# A helical minibinder against a GXWXG domain-containing protein

The site on this GXWXG domain-containing protein from Dikarya posed a mixed chemical problem. Leucine, methionine and proline side chains lay close to acidic residues and exposed loop backbone, so a binder had to cover nonpolar surface while accommodating polar neighbours.

Target sequence: MTEATEQQHPLPSTSSRGPHKAFLSLTERDGTVPEPEIAAVFSELAPITDPSFMFGEWTGGSFENDHPSHAQLKSLNWAGKTFRSEDDVDPMVVYDAEGKRTWLEMMGNARLREVKLFGKSSISMVYDKHPIIDQFRYVTDDLVAGAMDMKPSMNGRVYYFYLKRNSPKKL

Starting binder, with two helices facing the site: MDELEKLLEILMKQFGPLVKEKLKSKIEYEKIKEKGGSKKSKEEAEKLLEEIKALKKQIDIAVEIMFKIMQEIDEQQDMQKKNQ

Backbone model:
């Protein structure tokens, strides 16, 4: 029984049928995933309360919709994010021409803090240099959902994404 | 509104290639530094550093412009609501 040894956020009481399965289904959809549909599922996902859950390298994923961040991250060859500690986060990592993960310094560093956004408090990434807060929610031990709170919001739009852990922990 | 959104789209599409060019130049710079030694290699590395600095400035300006356009889009929407 190795799954109980770390400070992991517990699954909801109906984990076999809960919002985590709904979110997984959205990540696997062929075709368009409208922003309001993601928002509804995200709102029900459990918060993350232990910042060390985020530590490590994560590969980014996006949903097919018309949010401009989707196209921009695609054009950048977005790789994901790297969390070394609460105060040392590389919020934007891309693949370079050799396929190697590289930090985009113009996006600066970030830090992890618990922030109330989208109806719940959860571990979030706060950019040091830009008016962006990404809130994370628990999906599985190796998958988190993300929601970007950016100023300007361009009509209250929210960019939703997900992160898959690169080296799943084994205990 | 349409014109600002189109300008933003153009800038966002051009941003990725600009960043990729800077990353490519940094790879080339690091390869020259790893070899080291010769006067020619040092001059080549110095030219690449200046190119990387110029690309960094262009990227920083592009980010600033994109945020300003997004802010203007929000402000124009606020003015439309106020005028209704």
């Amino acid at each position: 029984m190795t799954e109980a040894t770390e400070q992991q956020h517990p699954l909801p009481s109906t984990s076999s049928r809960g919002p985590h399965k709904a979110f997984l289904s959205l990540t696997e959809r062929d075709g368009t995933v409208p922003e309001p549909e993601i928002a509804a599922v995200f709102s029900e996902l459990a918060p993350i309360t232990d910042p060390s859950f985020m530590f490590g390298e994560w590969t980014g994923g996006s949903f097919e919709n018309d949010h401009p961040s989707h196209a921009q991250l695609k054009s950048l060859n977005w790789a994901g994010k790297t969390f070394r500690s609460e105060d040392d986060v590389d919020p934007m990592v891309v693949y370079d021409a050799e396929g190697k993960r590289t930090w985009l310094e113009m996006m600066g560093n970030a830090r992890l803090r618990e922030v109330k956004l989208f109806g719940k408090s959860s571990i979030s990434m706060v950019y040091d240099k830009h008016p962006i807060i990404d809130q994370f929610r628990y999906v599985t031990d190796d998958l988190v959902a993300g929601a970007m709170d950016m100023k300007p919001s361009m009509n209250g739009r929210v960019y939703y994404f997900y992160l898959k852990r690169n080296s799943p922990k084994k205990l | 509104m349409d014109e600002l959104e189109k300008l933003l789209e153009i800038l966002m599409k051009q941003f990725g290639p600009l960043v990729k060019e800077k990353l490519k130049s940094k790879i080339e710079y690091e390869k020259i530094k790893e070899k080291g030694g010769s006067k020619k290699s040092k001059e080549e590395a110095e030219k690449l550093l200046e190119e990387i600095k110029a690309l960094k400035k262009q990227i920083d300006i592009a980010v600033e412009i994109m945020f300003k356009i997004m802010q203007e889009i929000d402000e124009q929407q606020d003015m439309q609501k106020k005028n209704q």

All structures and binding outcomes were computed predictions, with nothing measured in the lab. Each candidate was built on and compared with the reference, the best design up to that point. Replacements were always in the binder.

## The target's Ser75 region and Pro152 loop

Taken as a whole, the p.Lys20His and p.Gln77Asn candidate was predicted to bind more tightly than the starting design. On helix 1, Lys20 had hydrogen-bonded to the backbone of target Ser75. His20 bonded to the backbone of target Leu76 instead and packed against that residue, as a flat, polar ring can. On helix 2, binder Asn77 kept the hydrogen bond to target Asn155 and added packing. Neither replacement could be credited alone, and both entered the reference.

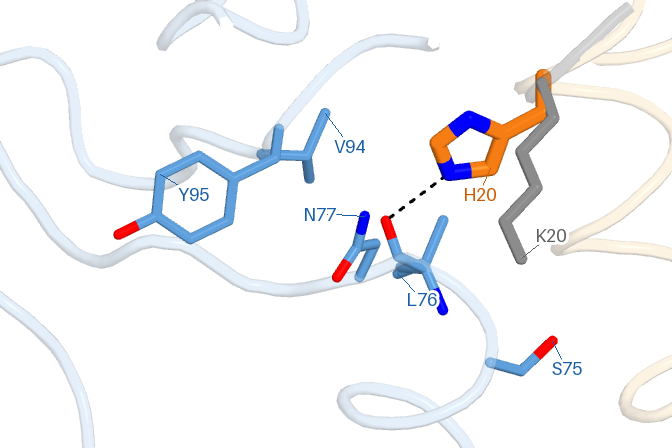
p.Lys20His near target Ser75, Leu76 and Val94, with the old side chain gray, the new one orange and target residues blue. Each close-up shows one of several predicted models, with close polar atoms joined by dashes; the discussion ignores those that don't recur across predictions.

For p.Pro17Tyr with p.Asp74Phe, the predicted verdict was a severely impaired binder. Position 17, on helix 1, went from grazing target Ser75 to no lasting contact. Asp74, on helix 2, had hydrogen-bonded to the backbone of target Ser153, Met154 and Asn155, whereas Phe74 only packed on Pro152. A nonpolar ring probably suited this polar backbone poorly, though removing the proline may also have mattered.

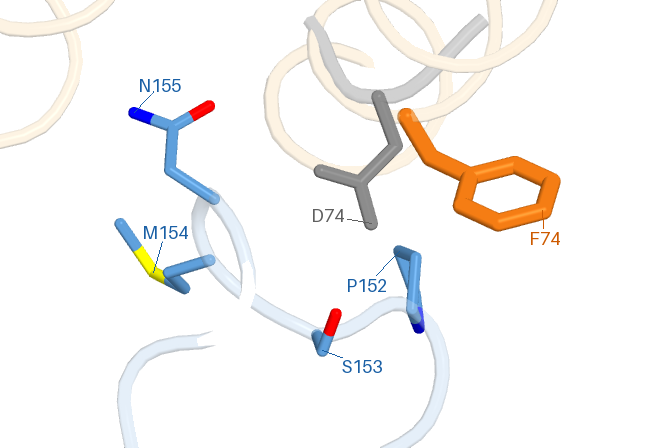
p.Asp74Phe beside target Pro152, Ser153, Met154 and Asn155.

The p.Phe67Trp and p.Asp74Arg replacements roughly spared predicted affinity and were not retained. The larger ring at 67, on helix 2, added target Ile132 to its contacts with His130, Pro131, Met150 and Pro152. Arg74 gave up the backbone hydrogen bonds, so these were not indispensable here. A gain may have offset a loss, or the loop may have tolerated a flexible polar residue better than phenylalanine.

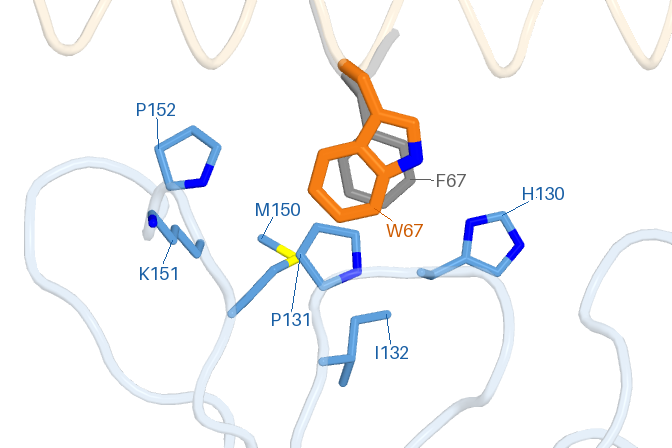
p.Phe67Trp among target His130, Pro131, Ile132, Met150 and Pro152.

## Helix 1 along the target's strand and loop surface

Following p.Leu23Val and p.Lys31Gly, the modelled complex was less stable. Leu23 had packed against target Leu104, which the shorter valine only brushed. Gly31 lost the salt bridge to target Glu98, and glycine also tends to weaken helices. Either change could have explained the decline.

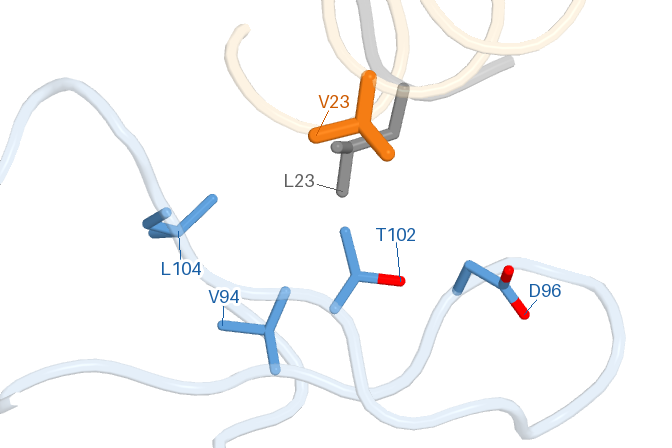
p.Leu23Val near target Val94, Asp96, Thr102 and Leu104.

The p.His20Asn and p.Gly37Leu candidate was predicted to bind less tightly than the reference. Asn20 hydrogen-bonded to the backbone of target Ser75 but lost histidine's bond and packing with Leu76, which suggested that the ring was useful. Position 37 made no persistent contact either way, although leucine could have strained the binder's loop.

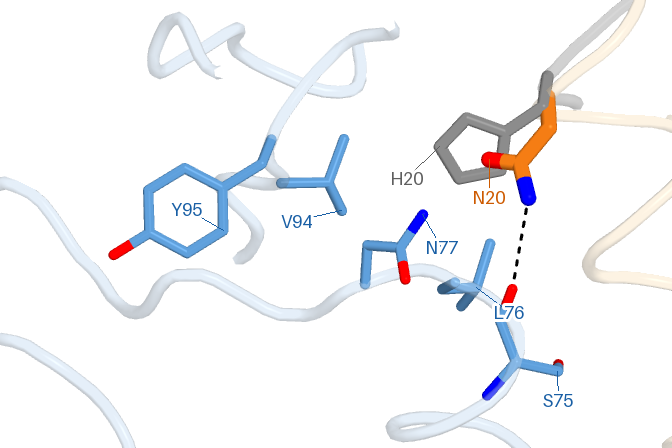
p.His20Asn near target Ser75, Leu76 and Val94.

## The Met150 patch and the interface margins

For p.Met66Ala with p.Met70Leu, both on helix 2, the computed verdict was an impaired binder. Ala66 lost a faint contact with target Gln72. Met70 had spanned target Met150, Pro152 and Met154, but Leu70 missed Met150, as binder Phe67 now did too. Methionine's unbranched reach may have fitted this patch better.

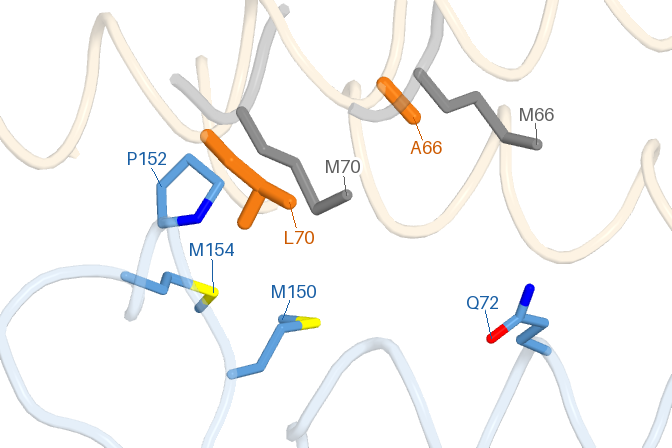
p.Met70Leu and p.Met66Ala with target Gln72, Met150, Pro152 and Met154.

The p.Lys24Arg and p.Asn77Ser replacements left predicted affinity about level and were set aside. Arg24, on helix 1, loosened the contact with target Ala97. Ser77 lost packing on target Asn155 but kept the hydrogen bond, so a small polar group seemed sufficient there.

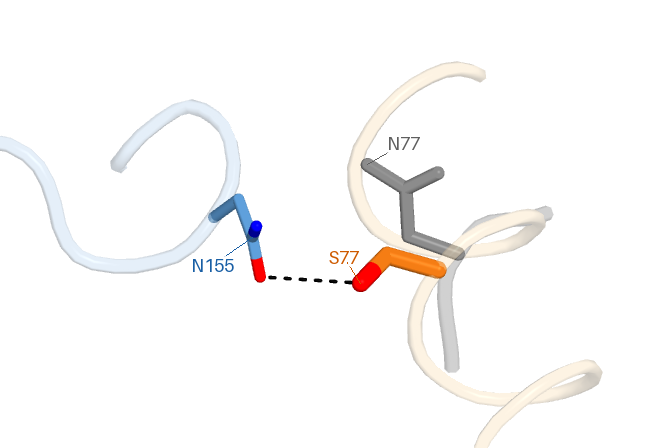
p.Asn77Ser beside target Asn155.

Following p.Ile59Lys and p.Met70Trp on helix 2, the complex was predicted to be far less stable. No reliable binding arrangement emerged, so new contacts could not be read. Ile59 had rested on target Met106, and Met70 on the Met150 patch. Charge at the first site or bulk at the second were plausible causes.

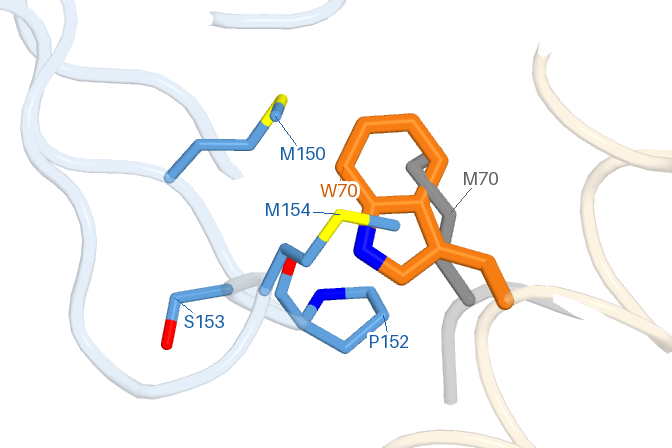
p.Met70Trp with target Met150, Pro152, Ser153 and Met154.

The p.Lys31Tyr and p.Met66Arg candidate was expected to bind much less tightly than the reference. Arg66 gained a hydrogen bond to target Gln72, but Tyr31 lost the salt bridge to Glu98, and binder Ile27 also left that residue. As with Gly31, removing the positive charge accompanied a decline, though neither candidate isolated it.

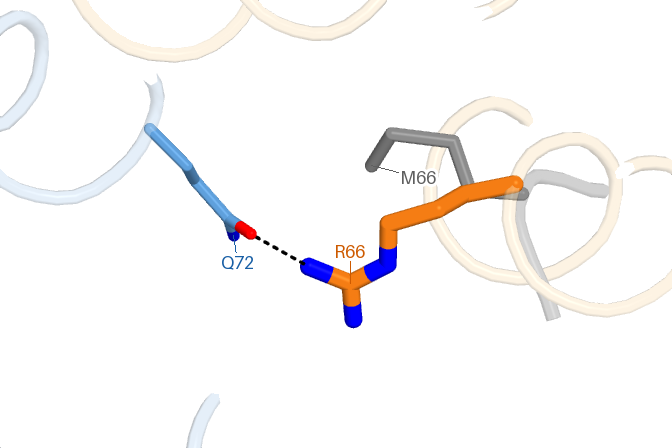
p.Met66Arg beside target Gln72.

For p.His20Lys with p.Met70Arg, the predicted verdict was a strongly impaired binder. The restored Lys20 bonded to the backbone of target Ser75 and still packed on Leu76. Arg70 touched the same target residues as methionine, so contacts alone explained little. Placing a charge against nonpolar Met150, Pro152 and Met154 was probably costly, perhaps along with losing histidine.

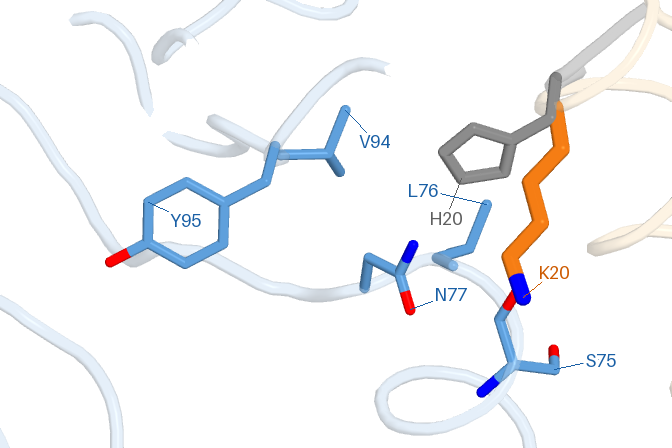
p.His20Lys near target Ser75, Leu76 and Val94.

## Around the target's Leu76, Leu104 and Met106

The p.Gly16Ala and p.Ile59Tyr replacements essentially preserved predicted affinity and were not carried forward. Ala16, on helix 1, packed on target Ser75, which glycine had only skimmed. Tyr59 kept target Met106 and reached Met107, but binder Phe15 lost Leu76 and Met106. These gains and losses may have cancelled.

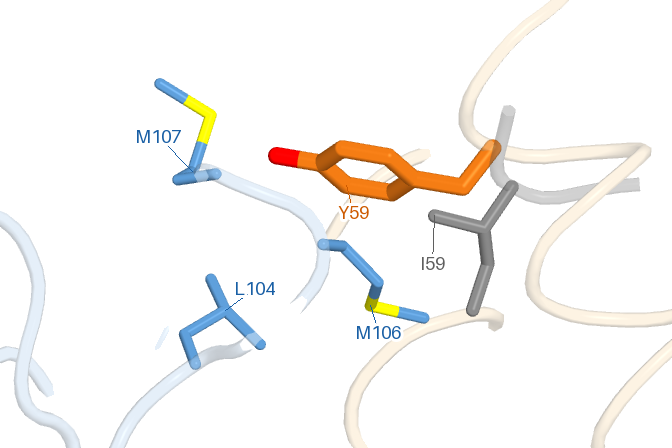
p.Ile59Tyr near target Leu104, Met106 and Met107.

Following p.Phe15Tyr and p.Leu23Lys on helix 1, predicted stability of the complex fell sharply. The binder could not be placed with confidence. Phe15 had lain against target Gln72, Leu76 and Met106, and Leu23 against Leu104. Both replacements brought polar groups to largely nonpolar contacts, where shedding water would presumably have gone unrewarded.

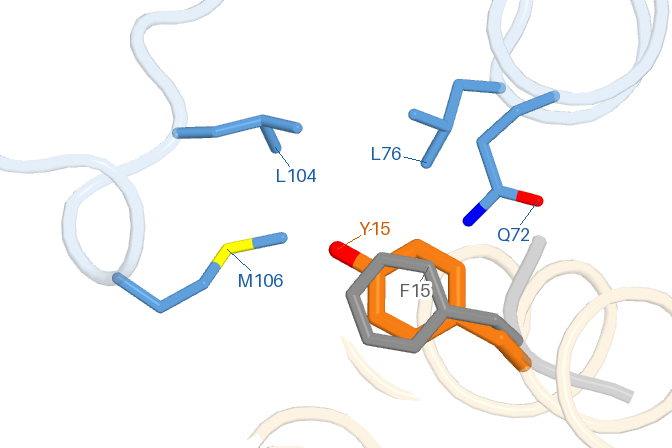
p.Phe15Tyr laid onto the earlier design's pose, with target Gln72, Leu76, Leu104 and Met106.

The p.Leu23Arg and p.Ile59Leu candidate was predicted to bind less tightly than the reference. Arg23 only grazed target Leu104 and formed no salt bridge with nearby Asp96. Leu59 lost target Met106, and binder Ile27 lost Asp96 and Glu98. Even an exchange between isomers had apparently altered the fit, though its share of the decline was unknown.

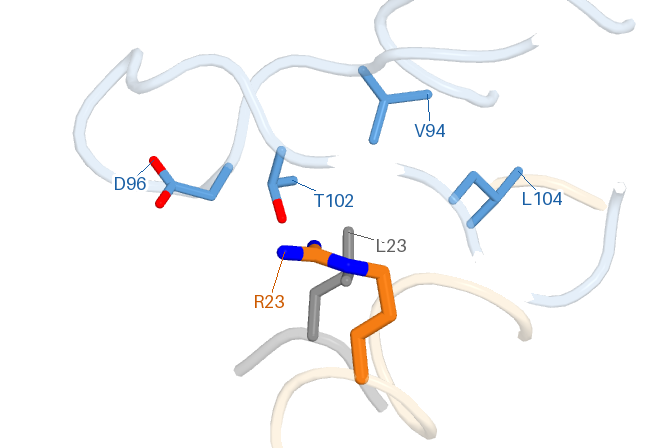
p.Leu23Arg near target Val94, Asp96, Thr102 and Leu104.

For p.Gly16Ala with p.Gln71Tyr, the computed verdict was an improved binder. Ala16 packed on both target Ser75 and Leu76, and alanine also favors helices more than glycine does. On helix 2, Tyr71 extended glutamine's contact with target Pro152 to Lys151, both of which offer hydrocarbon surface to a ring. Since Ala16 had brought no net gain alongside Tyr59, credit remained uncertain. Both replacements joined the reference.

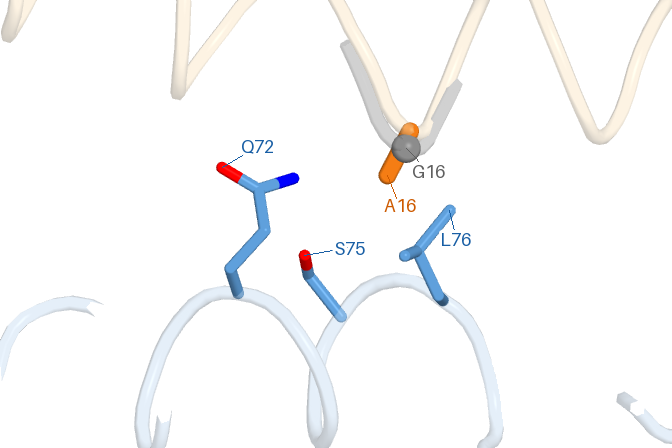
p.Gly16Ala beside target Gln72, Ser75 and Leu76.

The p.Ala16Arg and p.Lys22Arg replacements on helix 1 compromised predicted affinity. Arg22 kept the salt bridge to target Glu105 and added packing. Arg16 gained a backbone hydrogen bond to target Ser75 but lost Leu76, while binder Phe15 lost Met106. Binder Lys56 also came near the like-charged target Lys129. A long side chain at 16 may have disturbed the helix's seating.

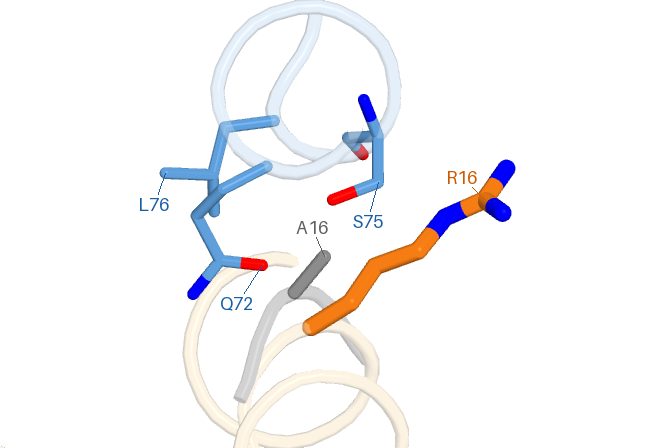
p.Ala16Arg beside target Gln72, Ser75 and Leu76.

## The target's Glu98 edge and His130 region

Following p.Glu9Ala and p.Glu30Arg on helix 1, the modelled complex was about equally stable, and the reference stood. Position 9 had no lasting target contact before or after. Arg30 formed a new salt bridge with target Glu98, perhaps worth little because it was exposed to water.

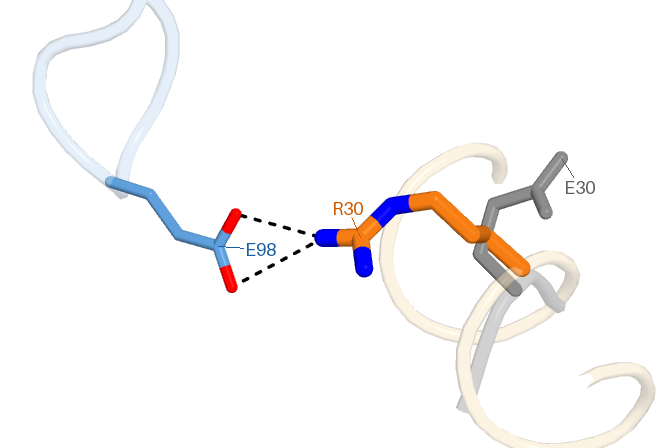
p.Glu30Arg beside target Glu98.

The p.Phe67Trp and p.Ile73Val candidate on helix 2 was expected to bind about as tightly as the reference and was not adopted. Trp67 kept phenylalanine's packing partners and added a hydrogen bond to target His130, while binder Asp74 lost its bond to Asn155. Position 73 stayed clear of the target. Again, tryptophan appeared tolerated without clear benefit.

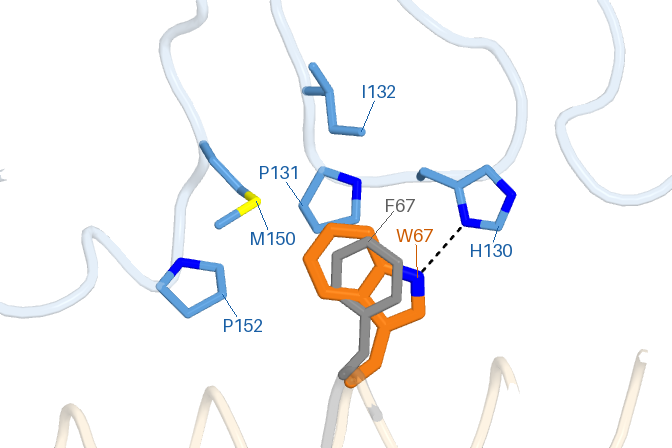
p.Phe67Trp among target His130, Pro131, Ile132, Met150 and Pro152.

## The resulting design and the site's preferences

The best design carried p.Gly16Ala, p.Lys20His, p.Gln71Tyr and p.Gln77Asn. It was predicted to bind far better than the start, with a confidently modelled interface.

Final binder: MDELEKLLEILMKQFAPLVHEKLKSKIEYEKIKEKGGSKKSKEEAEKLLEEIKALKKQIDIAVEIMFKIMYEIDEQNDMQKKNQ

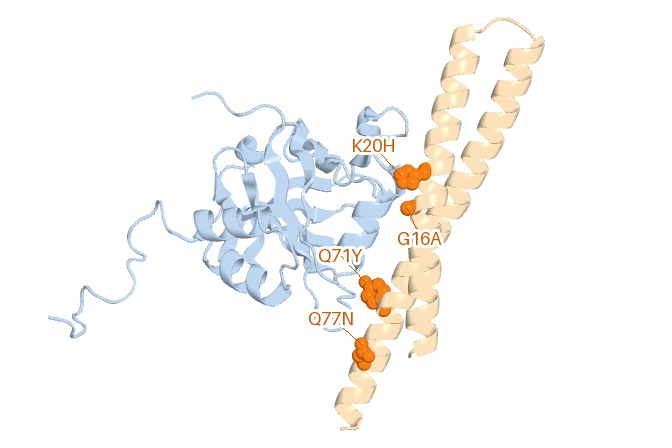
The whole final complex, with the target pale blue, the binder pale orange and side chains differing from the start as orange spheres.

Because replacements came in pairs, preferences at single positions remained inferences. Along helix 1, the predictions favored nonpolar Phe15, Val19 and Leu23 over the target's Leu76, Leu104 and Met106 surface, with small Ala16 and the His20 ring beside Ser75 and Leu76. Binder Lys22 and Lys31 were best left in place near target Glu105 and Glu98.

Along helix 2, they favored isoleucine or possibly tyrosine at 59 against target Met106, an aromatic at 67 against Pro131 and Met150, flexible Met70 across the Met150 patch, and Tyr71 on Lys151 and Pro152. Polar residues at 74 and 77 suited the target loop running to Asn155.

The predictions argued against charge at binder positions 23, 59 and 70, shortening Leu23, bulk at 16 or 70, and phenylalanine at 74. Extra hydrogen bonds or salt bridges were not enough by themselves, and the favored designs kept their nonpolar packing while extending it modestly.